# Substitutions in a minibinder against a Pvc16 N-terminal domain-containing protein

The target is a bacterial Pvc16 N-terminal domain-containing protein.

Target sequence: MYQSVLATSKTLQHYLETQIVADPFLGGSGPGAGPFTARGMKVSLRTPKEMETLEEGLSLWLYRVVVDDQSLNDPPRWISATQMQDRPLPLRLHYLVTPLTSRDNDGDPETEQYLLGKVLQLFHSKPCFRGADLREQLTGTDTQLTVRLETMGLEEITRVWDALEGSYQLSVSYEVSTVHIDSGLQPVAGRRVKVALPEYGVIARDEAGSAA

Starting binder sequence: GGRRGRRLSARERRREQRERQRAIIKGVLKEMVAVFERAEREGTLSEAEIQDYEDQLMEQLQLMAGALNLAEFEAARREAERILDRFERAIDS

Co-folded model of the target and the binder:
Amino acid sequence: MYQSVLATSKTLQHYLETQIVADPFLGGSGPGAGPFTARGMKVSLRTPKEMETLEEGLSLWLYRVVVDDQSLNDPPRWISATQMQDRPLPLRLHYLVTPLTSRDNDGDPETEQYLLGKVLQLFHSKPCFRGADLREQLTGTDTQLTVRLETMGLEEITRVWDALEGSYQLSVSYEVSTVHIDSGLQPVAGRRVKVALPEYGVIARDEAGSAA
Amino acid sequence: GGRRGRRLSARERRREQRERQRAIIKGVLKEMVAVFERAEREGTLSEAEIQDYEDQLMEQLQLMAGALNLAEFEAARREAERILDRFERAIDS
């Protein structure tokens, strides 16, 4: 389903936010709360540039979407004796996670490093999201998301930060696989060559969906 | 109208220093890209050698971006400059 892209982002956002708020050093509630809670920080889906003057916390930015080549060659499947369904489009999503504490003009690089370390810990501890972990339209599906830390090359870092019209900031990159997008087409009857012309004939037997 | 002659506050000085550091980081990154493009064009270094310089430079870029004080920032900036100089000489040899 096309909603899978945003639902993936929301799944990661929810995990990071709930776990950071639960962290006794960064989060908590009340007068003794850590900096994430005390400063009203969020895990935001905005770019680092957009967040710079609007919010503090973590930018969880989906900056690249690519096709997952390993699944592209899977054939259409029969869902009934006479119907085929196109395979879903498999995607890998790339997120840049950037800690930001500069809304109020001073910046707090120590807190930024604590946030970055916490993100690394959280995804190391939970690299797979399924079942009750899933949010939004992924809830109740058999979707399984795998989150993998990756290294961003120099050229990619440059393109990303030039596009943001900003200076490089300490960040980490994650790949999430596999996110599926349905074709949006209804299942179609298996294509038979049903012809009045002899050279195309052959199709009553296909219809036999006597696919066994 | 412009400033009314006030001294900069501590907050304003920190912001200006931060902006200067960000500008320096942006400049270093552009210089790194230019040198890497030259390395690819000249073809005098192996992929492994180029990757090793990239790893060293990325480490210093990250140290600059995460520096907690000016001394840490300047140490990483100087080291990045030294690595870039070595990289350029290696390309030319």

All structures and binding effects described here are predicted by computation, not measured.

## E40K

Problem: Binder E40, in helix 1, makes no lasting contact with the target. What does lysine do here?

Solution: Computed binding goes up, and E40K enters the baseline. K40 forms a salt bridge with target E155, which probably explains the gain. Binder F36 shifts from target L154 to E155, while binder L57 meets L154. Binder E37 also ends up near the like charge of E155.

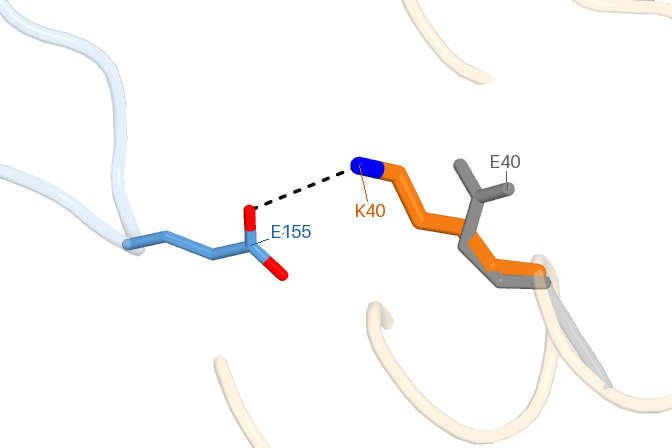
E40K, with the old side chain in gray, the new one in orange and target E155 in blue. Dashes in these pictures mark polar contacts in a single prediction; the description keeps to bonds found in a majority of the models.

## E54L

Problem: Binder E54, in helix 2, rests against target L154 and hydrogen-bonds to its backbone. How does leucine compare?

Solution: Computed binding goes down sharply, and the baseline stands. The mutant cannot be placed reliably on the target, so its contacts are unknown. Leucine's side chain cannot accept a hydrogen bond, a plausible cause of the loss.

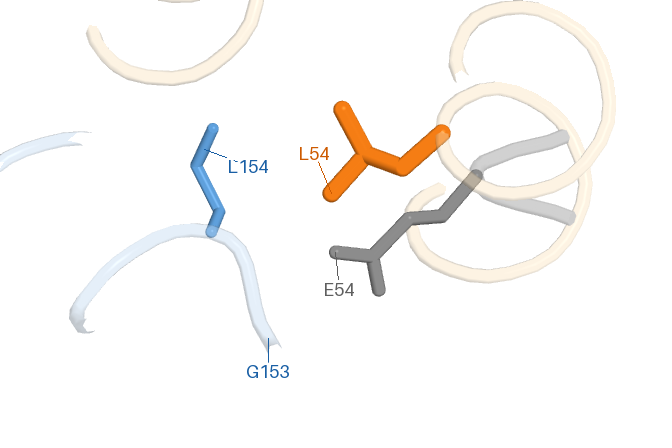
E54L beside target G153 and L154.

## M58L

Problem: Binder M58, in helix 2, touches target L154 and I157. What follows when it becomes leucine?

Solution: Computed binding goes up, so M58L is carried forward with E40K. L58 touches only L154, but binder L61 picks up target I157, and binder R22 gains a hydrogen bond to target Q169. The shorter, less flexible leucine may let its neighbors settle better on this hydrophobic patch.

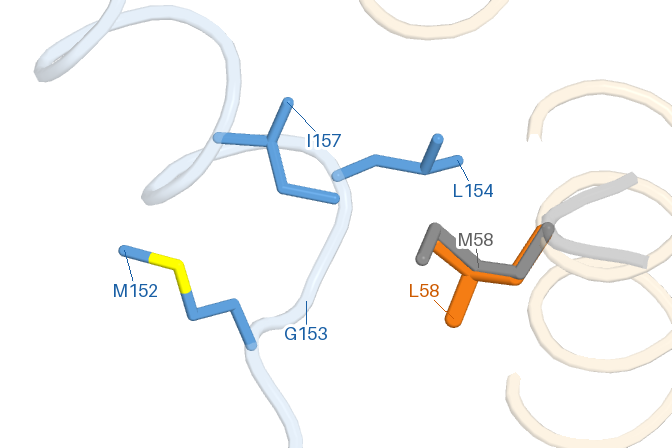
M58L with target M152, G153, L154 and I157.

## D55A

Problem: Binder D55, in helix 2, has no consistent partner on the target. Does trimming it to alanine matter?

Solution: Computed binding stays about level, and the baseline keeps D55. A55 has no partner either, which suggests that this position contributes little despite lying next to binder E54.

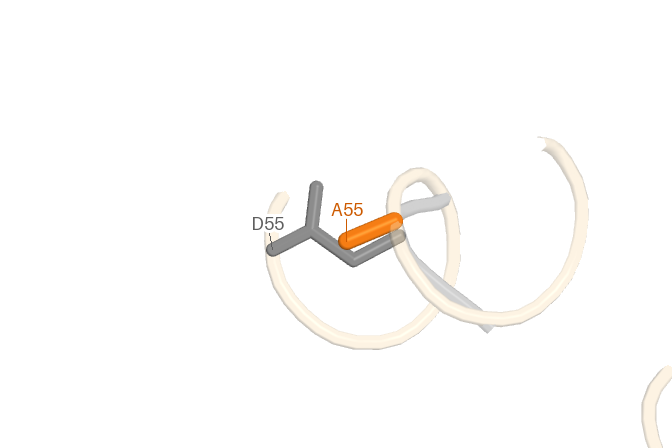
D55A, with no target residue near enough to draw.

## Q17E

Problem: Binder Q17, in helix 1, forms no stable target contact. What is the effect of a negative charge here?

Solution: There is little change in computed binding, and the substitution is not kept. E17 also stays clear of the target, probably too far away for its charge to count.

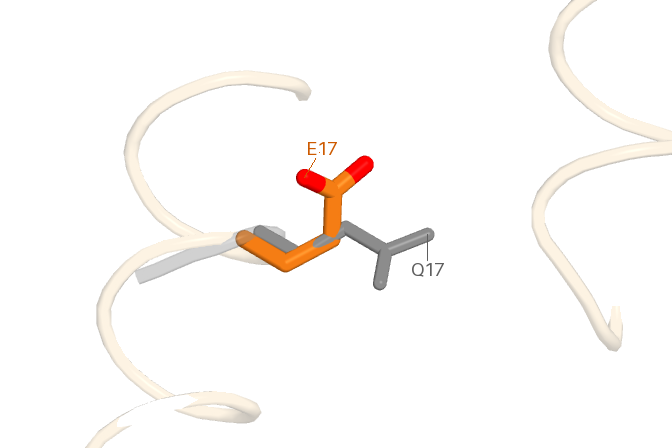
Q17E, with no target residue in drawing range.

## E54A

Problem: Alanine removes most of binder E54, the helix 2 side chain that touches target L154 and bonds to its backbone. How does the mutant fare?

Solution: Computed binding goes down steeply, so E54 stays. A54 still touches L154 but makes no hydrogen bond, and binder R22 loses its salt bridge to target E52. A few contacts appear elsewhere, yet they apparently cannot replace the polar anchor.

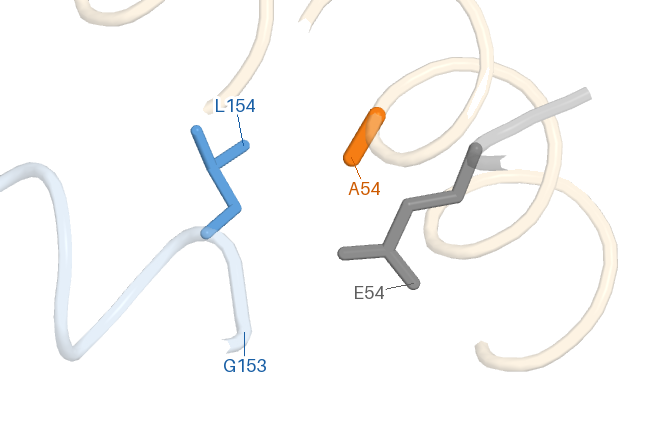
E54A next to target G153 and L154.

## E54H

Problem: Histidine is polar and can form hydrogen bonds. What happens when it replaces binder E54 against the backbone of target L154?

Solution: The mutant's computed binding goes far down, leaving the baseline as it is. H54 contacts L154 without bonding to its backbone, and binder R22 lets go of target E52 and its hydrogen bond to target Q169. The ring probably cannot put an acceptor where glutamate does.

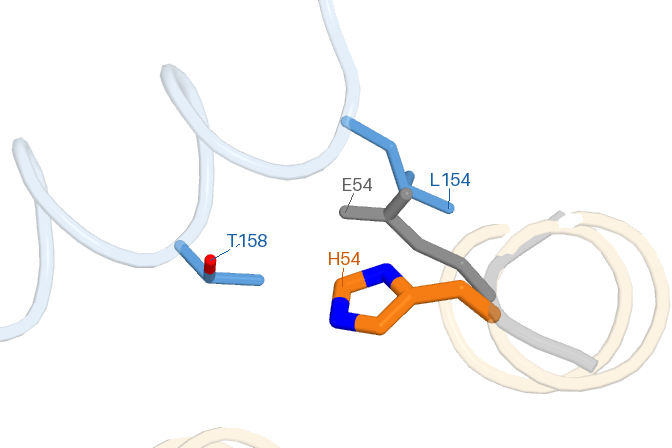
E54H near target L154 and T158, with the old binder overlaid on the new pose.

## A65V

Problem: Binder A65, in helix 2, lies against target Y168 and L170. What comes of enlarging it to valine?

Solution: Computed binding goes down by a wide margin, and A65 is retained. V65 touches both residues plus target Q169, while the backbone of binder R22 loses its hydrogen bond to target S167. The branched side chain may be too bulky for the helix to sit snugly on this target loop.

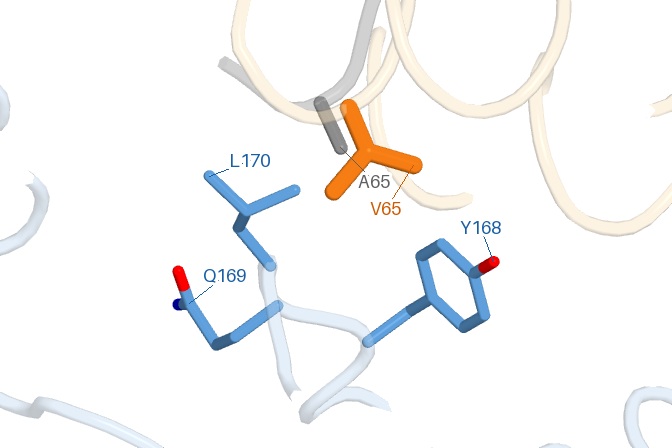
A65V against target Y168, Q169 and L170.

## V33I

Problem: Binder V33, in helix 1, contacts target L154 and T158. What does the extra carbon of isoleucine do?

Solution: It sends computed binding down, and the baseline keeps valine. I33 touches target T158 and D162 but leaves L154. Helix 1 gains contacts, including a salt bridge from binder K30 to D162, but binder E54 loses its hydrogen bond to L154. The added bulk seems to shift the binder off that anchor.

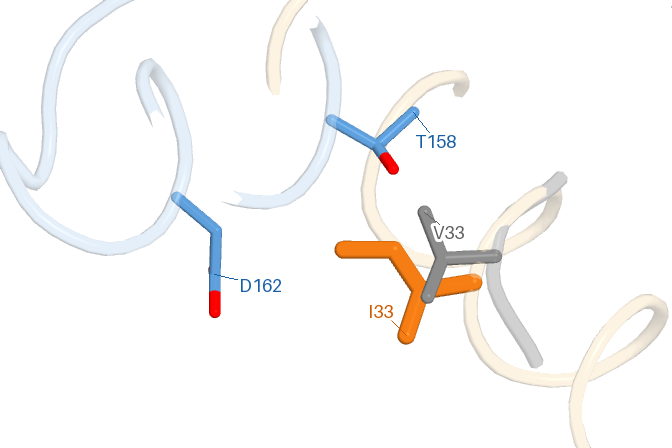
V33I with target T158 and D162, the old binder superimposed on the new pose.

## E54I

Problem: Binder E54 offers target L154 both side-chain packing and a hydrogen bond. How does branched, hydrophobic isoleucine perform in its place?

Solution: Computed binding goes down heavily, and the substitution is dropped. I54 keeps the packing without the bond, while binder L57 and L61 lose touch with target L154 and I157, respectively. Hydrophobic contact alone again appears insufficient.

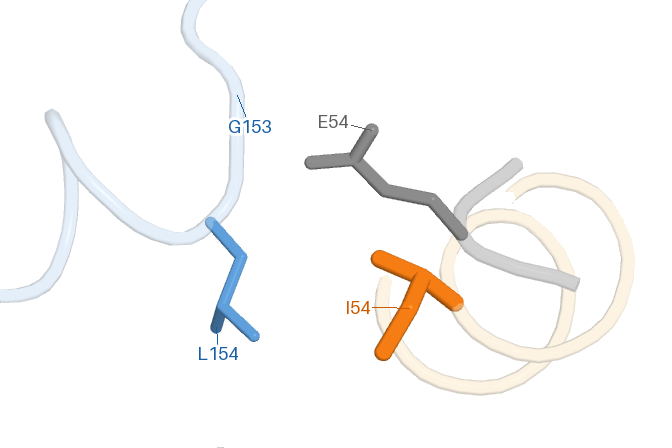
E54I alongside target G153 and L154.

## E19I

Problem: Binder E19, in helix 1, has no persistent contact with the target. What does a hydrophobic isoleucine bring?

Solution: Computed binding is essentially unchanged, so E19 remains. I19 does not engage the target either, presumably because no hydrophobic surface lies within reach.

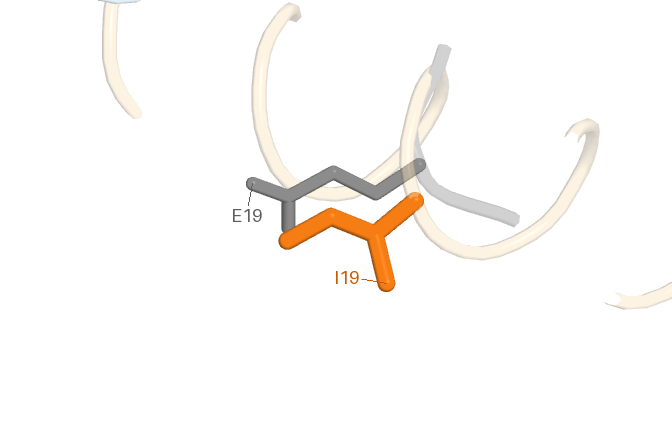
E19I, with no target residue close enough to show.

## R22Y

Problem: Binder R22, in helix 1, forms a salt bridge with target E52 and touches target S167 and Q169, hydrogen-bonding to both, to S167 through its own backbone. What happens with tyrosine?

Solution: Computed binding goes down drastically, and the baseline holds. No dependable bound arrangement emerges, so new contacts cannot be assigned. Tyrosine has no positive charge to pair with E52, which may account for the drop.

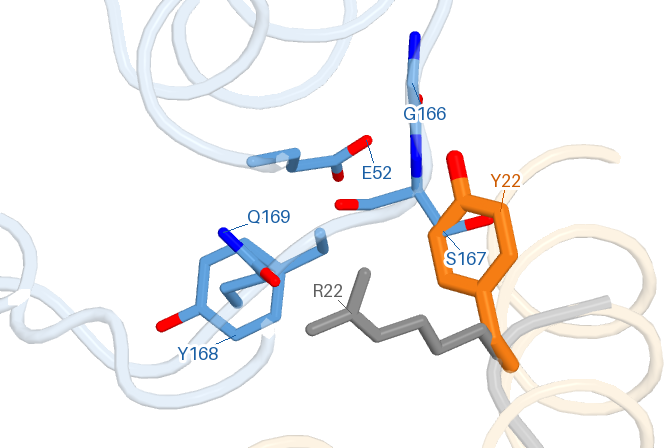
R22Y laid onto the earlier design's pose, with target E52, G166, S167, Y168 and Q169.

## L68Y

Problem: Binder L68, in the loop after helix 2, leans on target P109 and E110. How does an aromatic ring do there?

Solution: With tyrosine, computed binding goes a long way down, and L68 is kept. Y68 leaves both residues to touch and hydrogen-bond to target Q113. The new bond seems a poor exchange for the packing against P109 and E110.

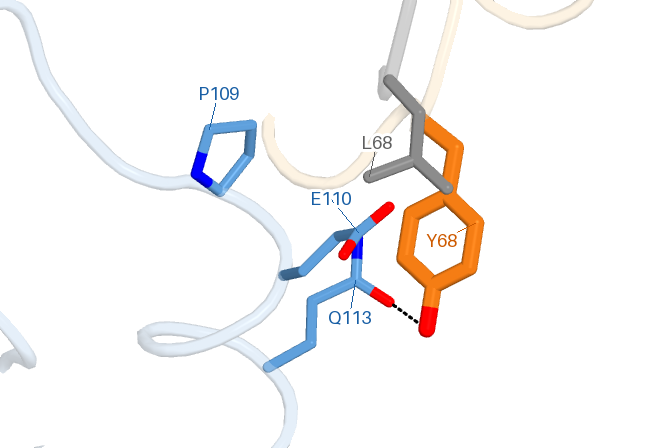
L68Y among target P109, E110 and Q113.

## E54D

Problem: Aspartate keeps the charge of binder E54, which bonds to the backbone of target L154, but is one carbon shorter. What is the result?

Solution: Computed binding goes down markedly, and E54 remains in the baseline. D54 touches L154 but makes no hydrogen bond. Taken with the leucine, alanine, histidine and isoleucine mutants, this suggests that the site needs a carboxylate with glutamate's reach.

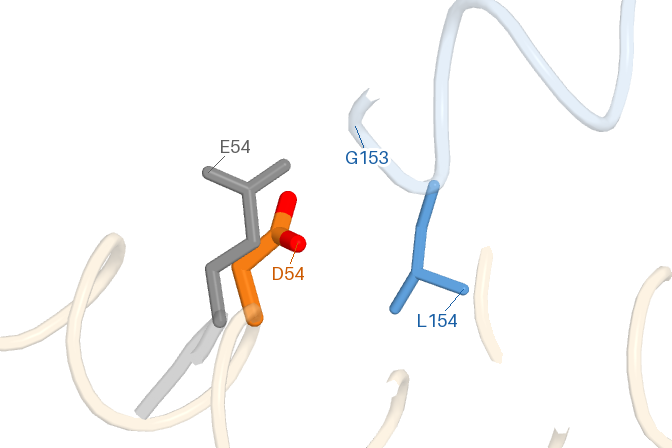
E54D by target G153 and L154.

## L68R

Problem: Arginine replaces binder L68, the loop residue lying on target P109 and E110. How does computed binding respond?

Solution: It holds roughly steady, and the baseline keeps leucine. R68 preserves both contacts, probably through the aliphatic stretch of its side chain. Set beside tyrosine, this implies that keeping the packing matters more than keeping the residue uncharged.

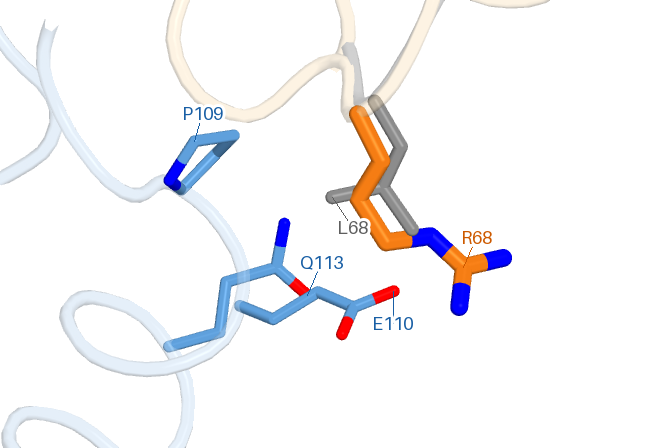
L68R with target P109, E110 and Q113.

## R22S

Problem: Binder R22 links helix 1 to target E52, S167 and Q169. What does a small, polar serine do in its place?

Solution: Computed binding goes down severely, so R22 stays. S22 touches S167 and hydrogen-bonds to the backbone of target Y168, but the salt bridge to E52 is gone. As with tyrosine, the likely shortfall is the lack of a long, positively charged side chain.

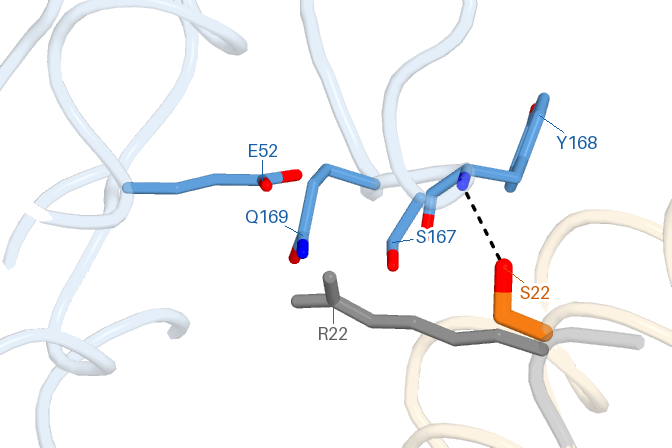
R22S with target E52, S167, Y168 and Q169.

## E37Q

Problem: Binder E37, in helix 1, sits near target E155, which is also negative. What follows from changing it to glutamine?

Solution: Computed binding goes up, and E37Q joins the baseline. Q37 hydrogen-bonds to E155, so a likely repulsion becomes an attraction with little change in size. This apparently outweighs the loss of the hydrogen bond between binder R22 and target Q169.

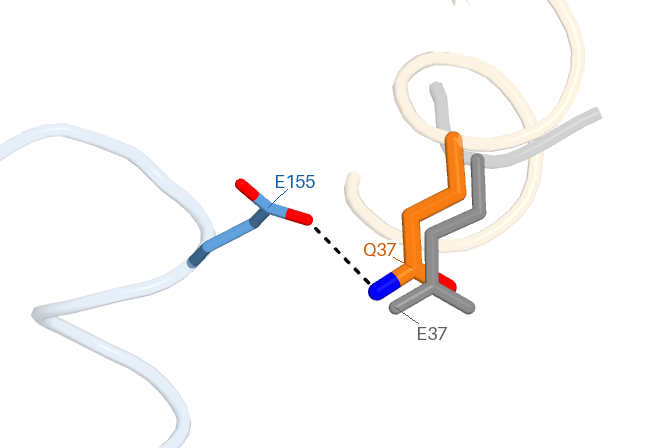
E37Q beside target E155.

## E37Q/E40K/M58L and what the target wants

The best design overall is E37Q/E40K/M58L. Its computed binding is far above that of the start, and its interface is predicted with confidence.

Final binder sequence: GGRRGRRLSARERRREQRERQRAIIKGVLKEMVAVFQRAKREGTLSEAEIQDYEDQLLEQLQLMAGALNLAEFEAARREAERILDRFERAIDS

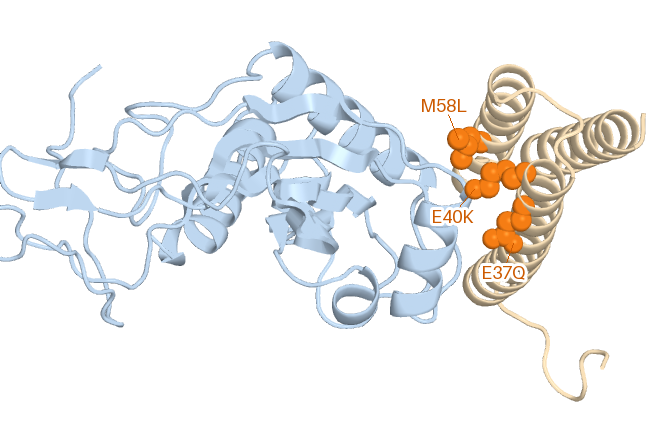
The whole final complex, with the target in pale blue, the binder in pale orange and the side chains that differ from the start as orange spheres.

The predictions favor a hydrophobic face over target L154 and I157, built from binder L29, M32, V33, F36, L57, L58 and L61, with leucine preferred to methionine at 58. Binder I25, L61, Q62 and a small A65 cover target Y168 and L170. At binder position 68, either leucine or arginine maintains the packing against target P109 and E110.

They also favor two long, charged anchors on the binder: E54 for the backbone of target L154, and R22 for target E52. Opposite target E155, the binder does best with a positive lysine at 40 and a neutral hydrogen-bond donor at 37.

The changes to avoid in the binder, by these predictions, are replacing either anchor (even E54 with aspartate), adding bulk at 33 or 65, and placing tyrosine at 68. The substitutions tried away from the interface, at 17, 19 and 55, make little difference to computed binding.